Researcher: Which surface of the target, a bacterial transcriptional regulator, does this 92-residue minibinder cover?

Target sequence: MKDIDTKKSSITRLRKIEGQIKGIQRMVEEDKYCADILTQIVAAKSALNKVGGIILENYTKNCIKKDIIEGKDSEEAIQNLINIIIKYNN

Starting binder: SPNAGLTEEQIEELKKQIKEVVKENKKMAKEIRKKLKKVKRKKVRAKILELFQYVEDNVERILSDEKESSLAKLGELEFMSHLFTAPLILVN

Here is the predicted structure of the unmutated complex.
């Protein structure tokens, strides 16, 4: 079963971030102060990080459920998760 | 100035939120350490510890960075809270 709640939450958050980006575009067009624009860029970056975390948490839960159901080696599943997290954080 | 463009009230609210996230991260870390001792397979325990240590090291780096704004720190710490759930799930 797909995790519909995570999908809906992620899409809702991404739509809010889209609005934040459009607001930043308008600030640039209106020649707002650089510091004010950068503050809003940081807020959008922070919001994207929250979405990334939610998606990664859901991936972890699905990885564990699939391995239990299919009887796969948890060491391999954990190593794959470690590799994804390190790559994403870098 | 790392918090340029923010009011004093905004900075204080962000610091409060940072404290709450740090408290939740510490709670998860304590539970992970407790349950990690119960993971019988040595290689599996070592992999979970590796992931847990990576996340803890990143939290420490974020908290000690004097050049980052409070807003950036909050976002990074909230992301680390989600990363803590990985070793927490694995030890359960």
């Amino acid at each position: 079963m797909k995790d519909i709640d995570t999908k809906k939450s992620s899409i809702t958050r991404l739509r809010k971030i889209e609005g934040q980006i459009k607001g930043i575009q308008r600030m640039v067009e209106e020649d707002k102060y650089c510091a004010d624009i950068l503050t809003q860029i940081v807020a959008a970056k922070s919001a994207l990080n929250k979405v990334g975390g939610i998606i990664l948490e859901n991936y972890t839960k699905n990885c564990i459920k699939k391995d239990i159901i299919e009887g796969k080696d948890s060491e391999e599943a954990i190593q794959n998760l470690i590799n994804i997290i390190i790559k994403y954080n870098n | 100035s790392p918090n340029a463009g923010l009011t004093e009230e905004q900075i204080e609210e962000l610091k409060k939120q940072i404290k709450e996230v740090v408290k939740e991260n510490k709670k998860m870390a304590k539970e992970i350490r407790k349950k990690l001792k119960k993971v019988k397979r040595k290689k599996v325990r070592a992999k979970i510890l590796e992931l847990f240590q990576y996340v803890e090291d990143n939290v420490e780096r974020i908290l000690s960075d004097e050049k980052e704004s409070s807003l950036a720190k909050l976002g990074e710490l909230e992301f680390m809270s989600h990363l803590f759930t990985a070793p927490l799930i694995l030890v359960n």

Modeller: A helical surface with both nonpolar and charged side chains. The binder's second helix lies against the target's Ile82, Ile85 and Asn89, while its third runs from the target's Val42 past Gly53 and Glu57 to Lys61. All structures and binding effects here are computed, not measured.

Researcher: Each round is compared with the parent sequence, the best binder so far. What affinity change is expected for the replacement L71N?

Modeller: None to speak of. The binder's Leu71, in helix 3, packs against the target's Val42 and Ala43, whereas the polar asparagine only grazes Ala43. That nonpolar contact seems dispensable here, but the parent sequence stays as it is.

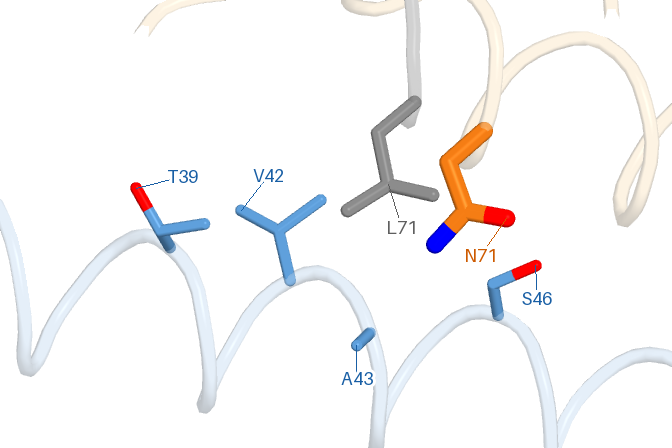
L71N near the target's Val42 and Ala43, with the old side chain gray, the new one orange and target residues blue. Each close-up shows one of several predicted models, with close polar atoms joined by dashes; only those that persist from model to model count as bonds in the text.

Researcher: Does L51A improve binding, or is it a liability?

Modeller: It's a predicted liability. From helix 2, the binder's Leu51 reaches the target's Ile82 and Ile85; alanine reaches only Ile82. The shorter side chain probably leaves this hydrophobic patch poorly covered, so leucine stays.

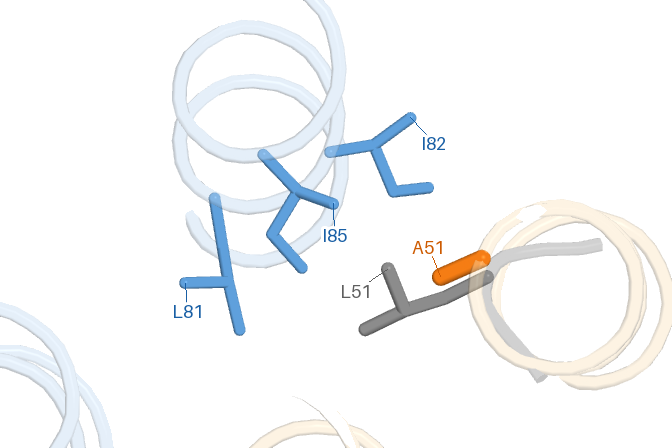
L51A with the target's Leu81, Ile82 and Ile85.

Researcher: Is the K47L variant a stronger or weaker binder than the parent sequence?

Modeller: Neither; it's predicted to be about on par. The binder's Lys47, in helix 2, hydrogen-bonds to the target's Gln79 and touches Ile82. Leucine gives up that bond and rests on the target's Glu75, Ile78 and Ile82, apparently an even trade. Lysine is retained.

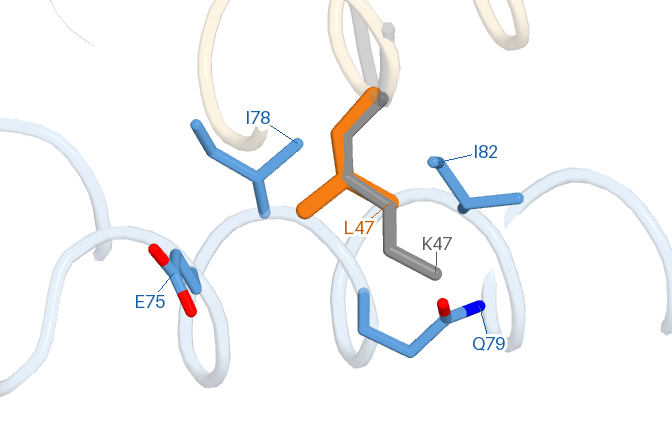
L47 and the lysine it replaces in K47L, with the target's Glu75, Ile78, Gln79 and Ile82.

Researcher: Would you expect P87V to help the binder engage the target?

Modeller: Yes, it should help a great deal. Neither residue makes steady contact with the target, but proline lacks a backbone NH and disrupts helices, so valine may let helix 3 settle better. The binder's Leu90 gains the target's Thr60 and its Leu6 gains Thr39, although its Tyr54 stops packing against Asn89. This variant becomes the parent sequence.

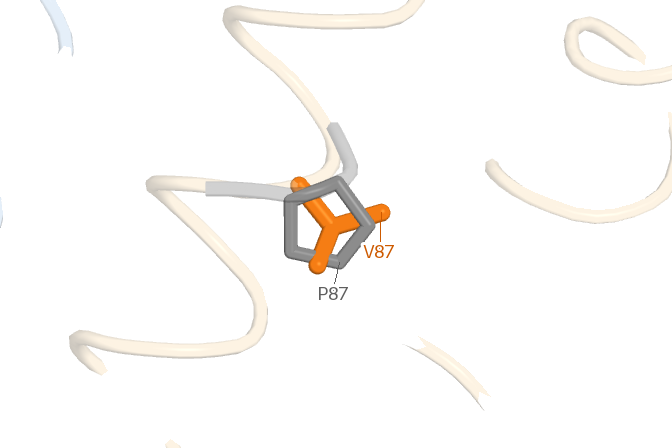
P87V, with no target residue close enough to be drawn.

Researcher: Do L6K, K47R and L51K together give better affinity?

Modeller: No, far poorer predicted affinity. In the parent sequence, the binder's loop residue Leu6 touches the target's Thr39, Lys47 bonds to Gln79, and Leu51 covers Ile82 and Ile85. The variant has no reliable placement on the target. A charge against those isoleucines is a plausible cause, though the replacements can't be separated. None is kept.

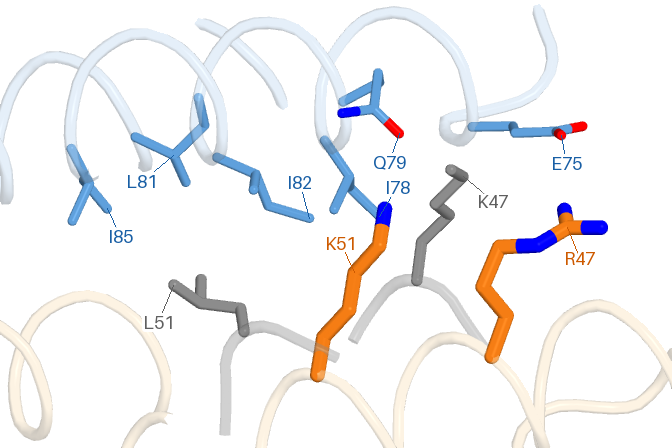
L51K and K47R laid onto the earlier design's pose, with the target's Ile78, Gln79, Ile82 and Ile85.

Researcher: In short, what is the expected effect of A4Q, L51V and A86Y?

Modeller: They're expected to diminish binding sharply. Before the change, the backbone of the binder's Ala4 bonds to the target's Thr39, Leu51 meets Ile82 and Ile85, and Ala86 in helix 3 touches Thr60. Afterwards, the binding arrangement is too uncertain to read contacts from. Valine may be too short at 51, or tyrosine too bulky at 86. The parent sequence stands.

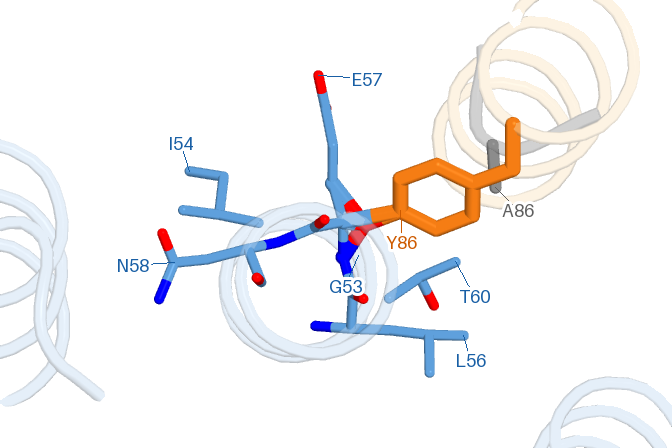
A86Y with the target's Leu56, Glu57 and Thr60.

Researcher: How is affinity expected to change with R41N, E76D and A86V?

Modeller: It increases in the prediction. The binder's Val86 packs against the target's Leu56, Glu57 and Thr60, where alanine reaches only Thr60. Replacing the binder's loop residue Arg41 removes a salt bridge to the target's Asp73, and either acid at binder position 76 just brushes Asn49. Nearby, the binder's Ile89 gains the target's Glu57 and Leu90 gains Leu81, while a few contacts elsewhere lapse. Better filling by valine is a reasonable inference, but it isn't isolated. All three enter the parent sequence.

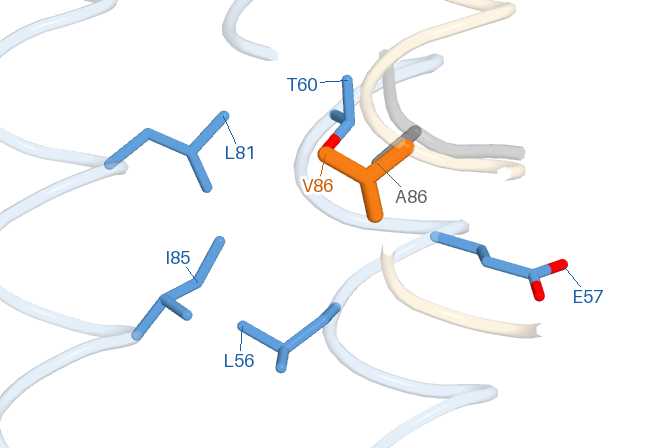
A86V with the target's Leu56, Glu57, Thr60 and Leu81.

Researcher: Is E56Q an improvement or a liability?

Modeller: Neither; it's predicted to be neutral and isn't adopted. Binder position 56, in helix 2, has no lasting target contact with either side chain, so its charge probably matters little.

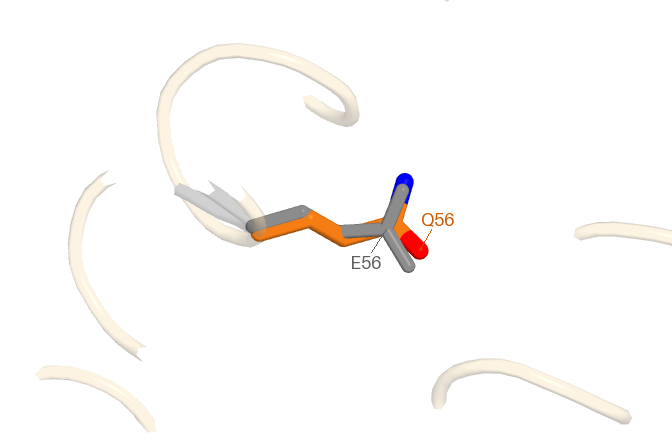
E56Q, with no target residue near enough to show.

Researcher: Is the variant with G5V, L51F and D76R stronger or weaker?

Modeller: Much weaker in the prediction, so it's dropped. The binder's Val5 packs against the target's Ala35 and Thr39, which glycine only skims. Its Phe51 still meets Ile82 and Ile85, Arg76 loses a faint touch on Asn49, and Lys47 leaves Ile78. These small shifts don't explain so large a loss.

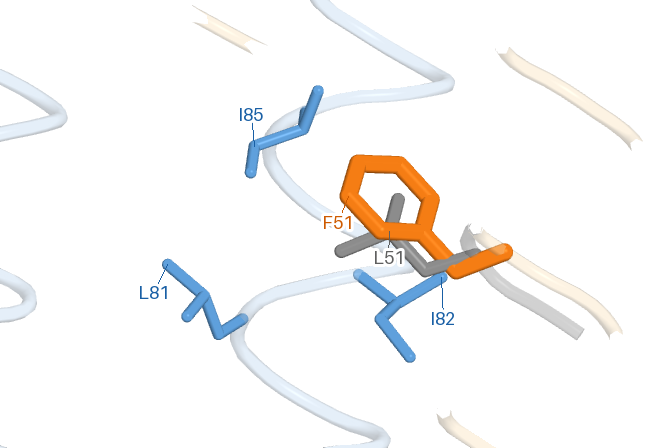
L51F with the target's Leu81, Ile82 and Ile85.

Researcher: Would you expect E8K, L14Y and V86D to help engagement?

Modeller: No, they should hinder it. Binder positions 8 and 14, in helix 1, stay off the target. The binder's Asp86 gains a hydrogen bond to the target's Thr60 but loses valine's contact with Leu56, and places a negative charge beside Glu57. That mismatch may be responsible, although the other replacements could affect the fold. Nothing is carried forward.

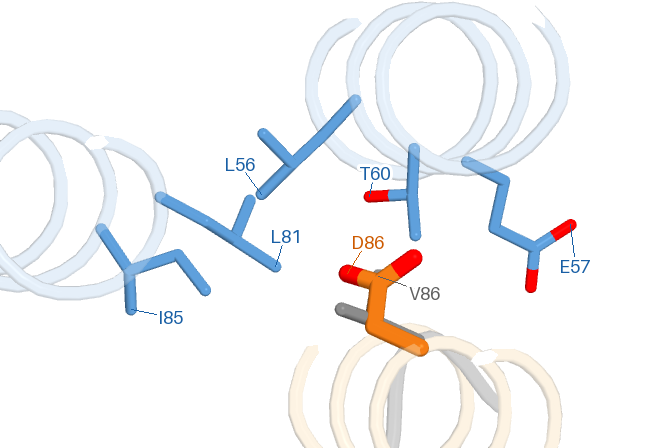
V86D with the target's Leu56, Glu57 and Thr60.

Researcher: Does L6F give better affinity than the parent sequence has?

Modeller: No, poorer predicted affinity. In the binder's opening loop, phenylalanine packs against the target's Thr39, which Leu6 now only grazes, but the binder's Leu71 loses its own contact with Thr39. The ring may displace existing packing, so Leu6 remains.

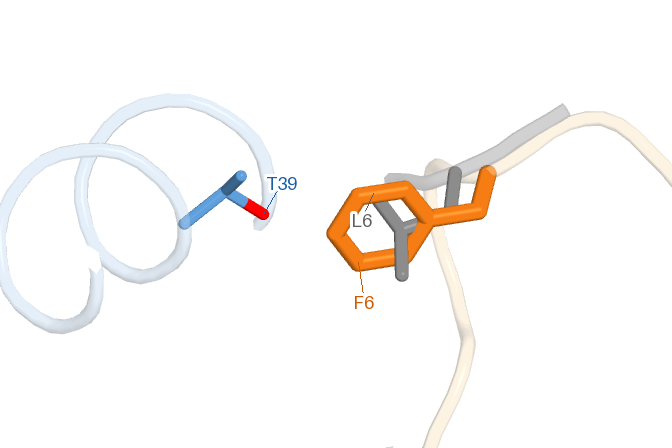
L6F with the target's Thr39.

Researcher: Briefly, what should F79A, V86I and L90Y do to binding?

Modeller: They're expected to diminish it greatly, and are set aside. In helix 3, the binder's Phe79 spans the target's Asn49, Gly53, Leu56 and Tyr88; alanine keeps only Asn49. The binder's Ile86 adds the target's Leu81 and Tyr90 adds Ile64, while its Asn58 loses a hydrogen bond to Asn89. Removing the broad aromatic contact is a likely cost, though crowding by the larger residues could contribute.

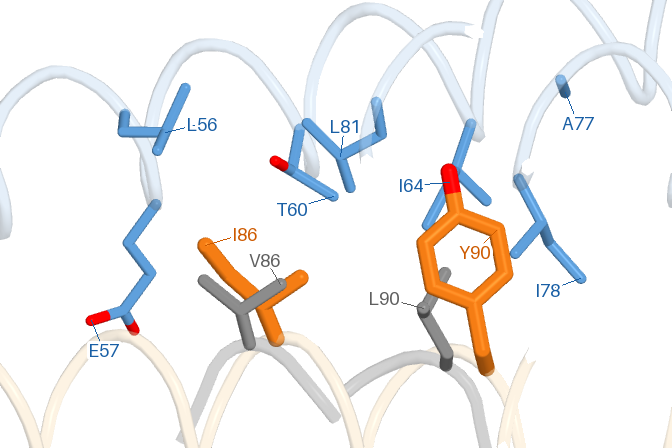
L90Y and V86I with the target's Leu56, Thr60, Ile64, Ile78 and Leu81.

Researcher: What is the expected affinity change for H82W?

Modeller: A decrease. The binder's His82, in helix 3, lies against the target's Gly53 and hydrogen-bonds to Glu57. Tryptophan adds the target's Ile54 but loses that bond. The binder's Thr85 and Val86 also leave Glu57, and its Phe79 leaves Gly53, suggesting that the larger ring props the helices apart. Histidine stays.

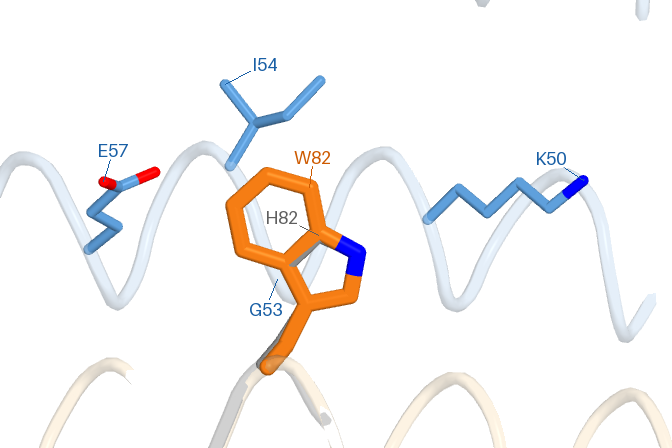
H82W with the target's Gly53, Ile54 and Glu57.

Researcher: Do G5K, N58R and L83F improve binding, or are they a liability?

Modeller: Together they're a large predicted liability and aren't kept. The binder's Lys5 loses glycine's faint target contacts. Its Arg58, in helix 2, touches the target's Asn89 without asparagine's hydrogen bond, and its Tyr54 loses a bond to Asn89 too. The binder's Phe83, in helix 3, adds the target's Leu56 to leucine's contact with Ile85. The lost bonds may outweigh that packing, but no single replacement can be blamed.

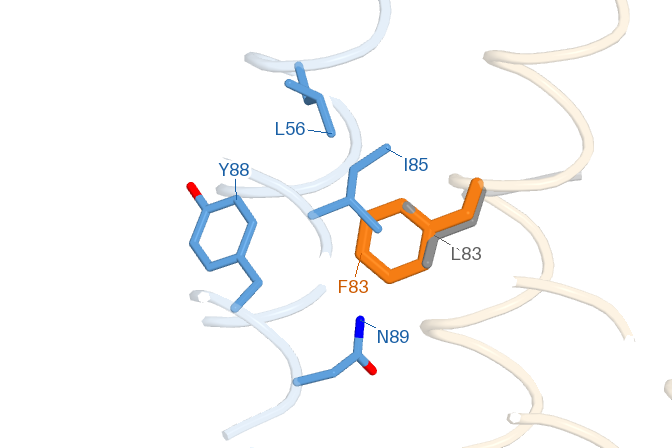
L83F with the target's Leu56, Ile85, Tyr88 and Asn89.

Researcher: Is V55T stronger or weaker than the parent sequence?

Modeller: About level in the prediction, so valine remains. The two side chains are similar in shape, and neither holds a target contact from this spot in the binder's second helix.

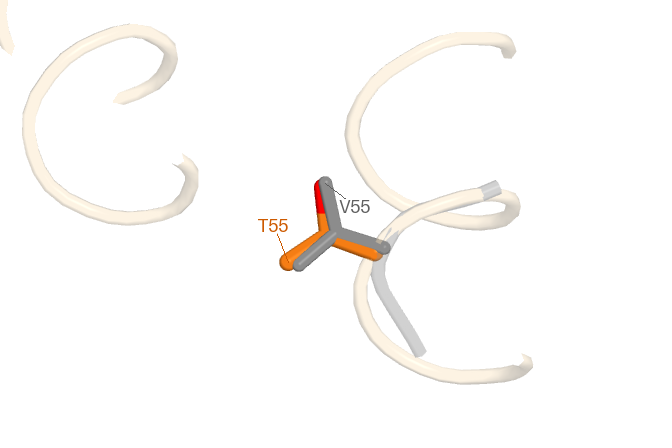
V55T, with no target residue within drawing range.

Researcher: Would you expect Q53N to help engagement?

Modeller: No, predicted engagement seems unaffected. This shortens an amide side chain in the binder's second helix that has no steady target partner before or after. The parent sequence is unchanged.

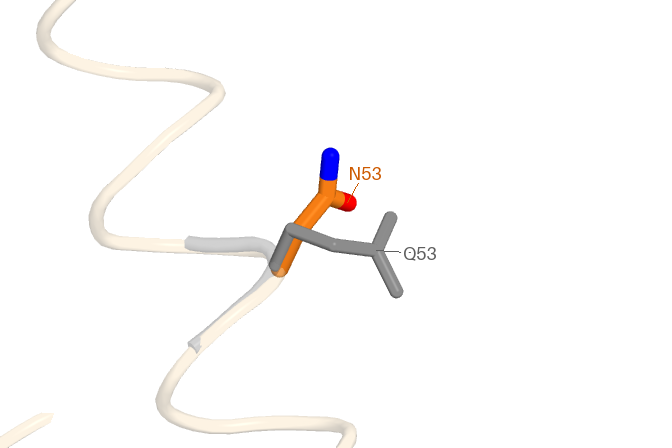
Q53N, with no target residue close enough to appear.

Researcher: Does A72L give the binder better affinity?

Modeller: No, its predicted affinity is poorer. At binder position 72, in helix 3, both residues merely brush the target's Val42. Other contacts shift: the binder's Asp76 gains a hydrogen bond to the target's Asn49, while its Leu71 loses Thr39, Val86 loses Leu56 and Ile89 loses Glu57. The extra bulk may reseat the helix less favorably. Alanine is retained.

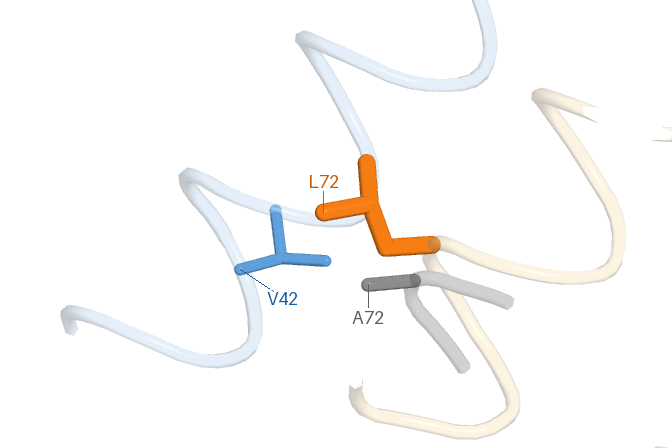
A72L with the target's Val42.

Researcher: What effect is expected from L6H, M80L and I89L?

Modeller: Much diminished binding, in the prediction. The binder's His6, like leucine, hardly reaches the target's Thr39, and its Leu80 loses methionine's slight touch on Asn89. Near the end of helix 3, the binder's Ile89 lies along the target's Glu57, Thr60, Lys61 and Lys65; leucine keeps only Thr60 and Lys61. Side-chain branching may matter there, but that replacement isn't isolated. The parent sequence holds.

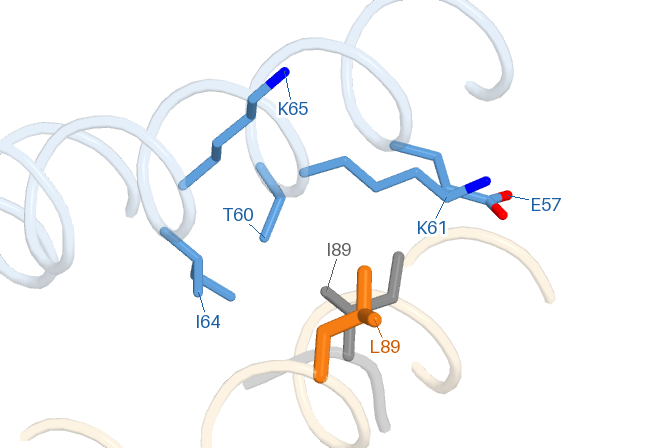
I89L with the target's Glu57, Thr60, Lys61 and Lys65.

Researcher: What affinity change is expected for E12K?

Modeller: Essentially none, and it isn't adopted. The charge reversal falls in the binder's first helix, where neither side chain has a steady target contact.

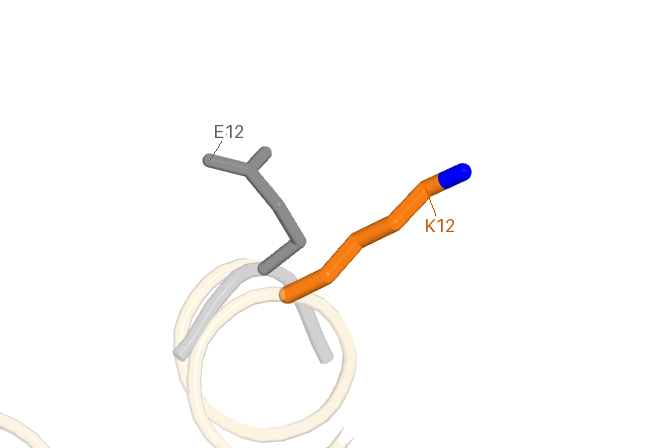
E12K, with no target residue near enough to be drawn.

Researcher: Which design is best overall?

Modeller: The one carrying R41N, E76D, A86V and P87V. It is predicted to bind far better than the starting design, with a confidently modelled interface.

Final binder: SPNAGLTEEQIEELKKQIKEVVKENKKMAKEIRKKLKKVKNKKVRAKILELFQYVEDNVERILSDEKESSLAKLGDLEFMSHLFTVVLILVN

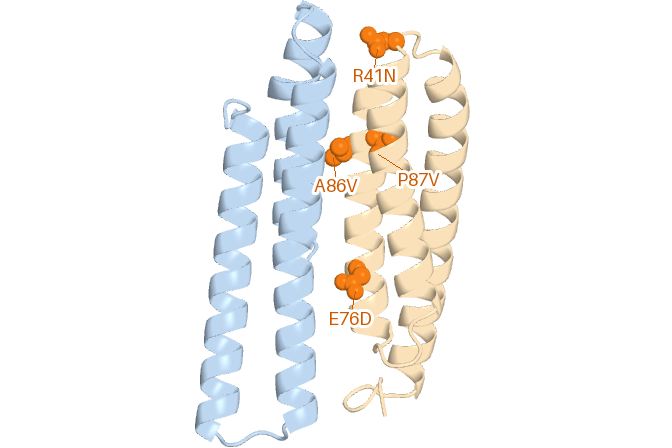
The whole final complex, with the target pale blue, the binder pale orange and side chains that differ from the start as orange spheres.

Researcher: What does this target want from a binder?

Modeller: The predictions favor well-fitted nonpolar side chains along helices 2 and 3. That means leucine at binder position 51, over the target's Ile82 and Ile85, and valine rather than proline at 87, probably for the helix's sake. The best design also sets Phe79 across the target's Gly53, Leu56 and Tyr88, Val86 against Leu56 and Thr60, Ile89 along Thr60 and Lys61, and Leu90 against Ile78 and Leu81. Support for those choices is less direct, since those positions change only in combined replacements.

Among polar residues, the predictions favor the binder's His82 bonding to the target's Glu57, and more tentatively its Tyr54 and Asn58 bonding to Asn89. They disfavor shrinking binder position 51 to alanine, adding bulk at 6, 72 or 82, and possibly placing a charge at 51 or 86. Extra contact at one position is no gain in these models if packing elsewhere suffers for it.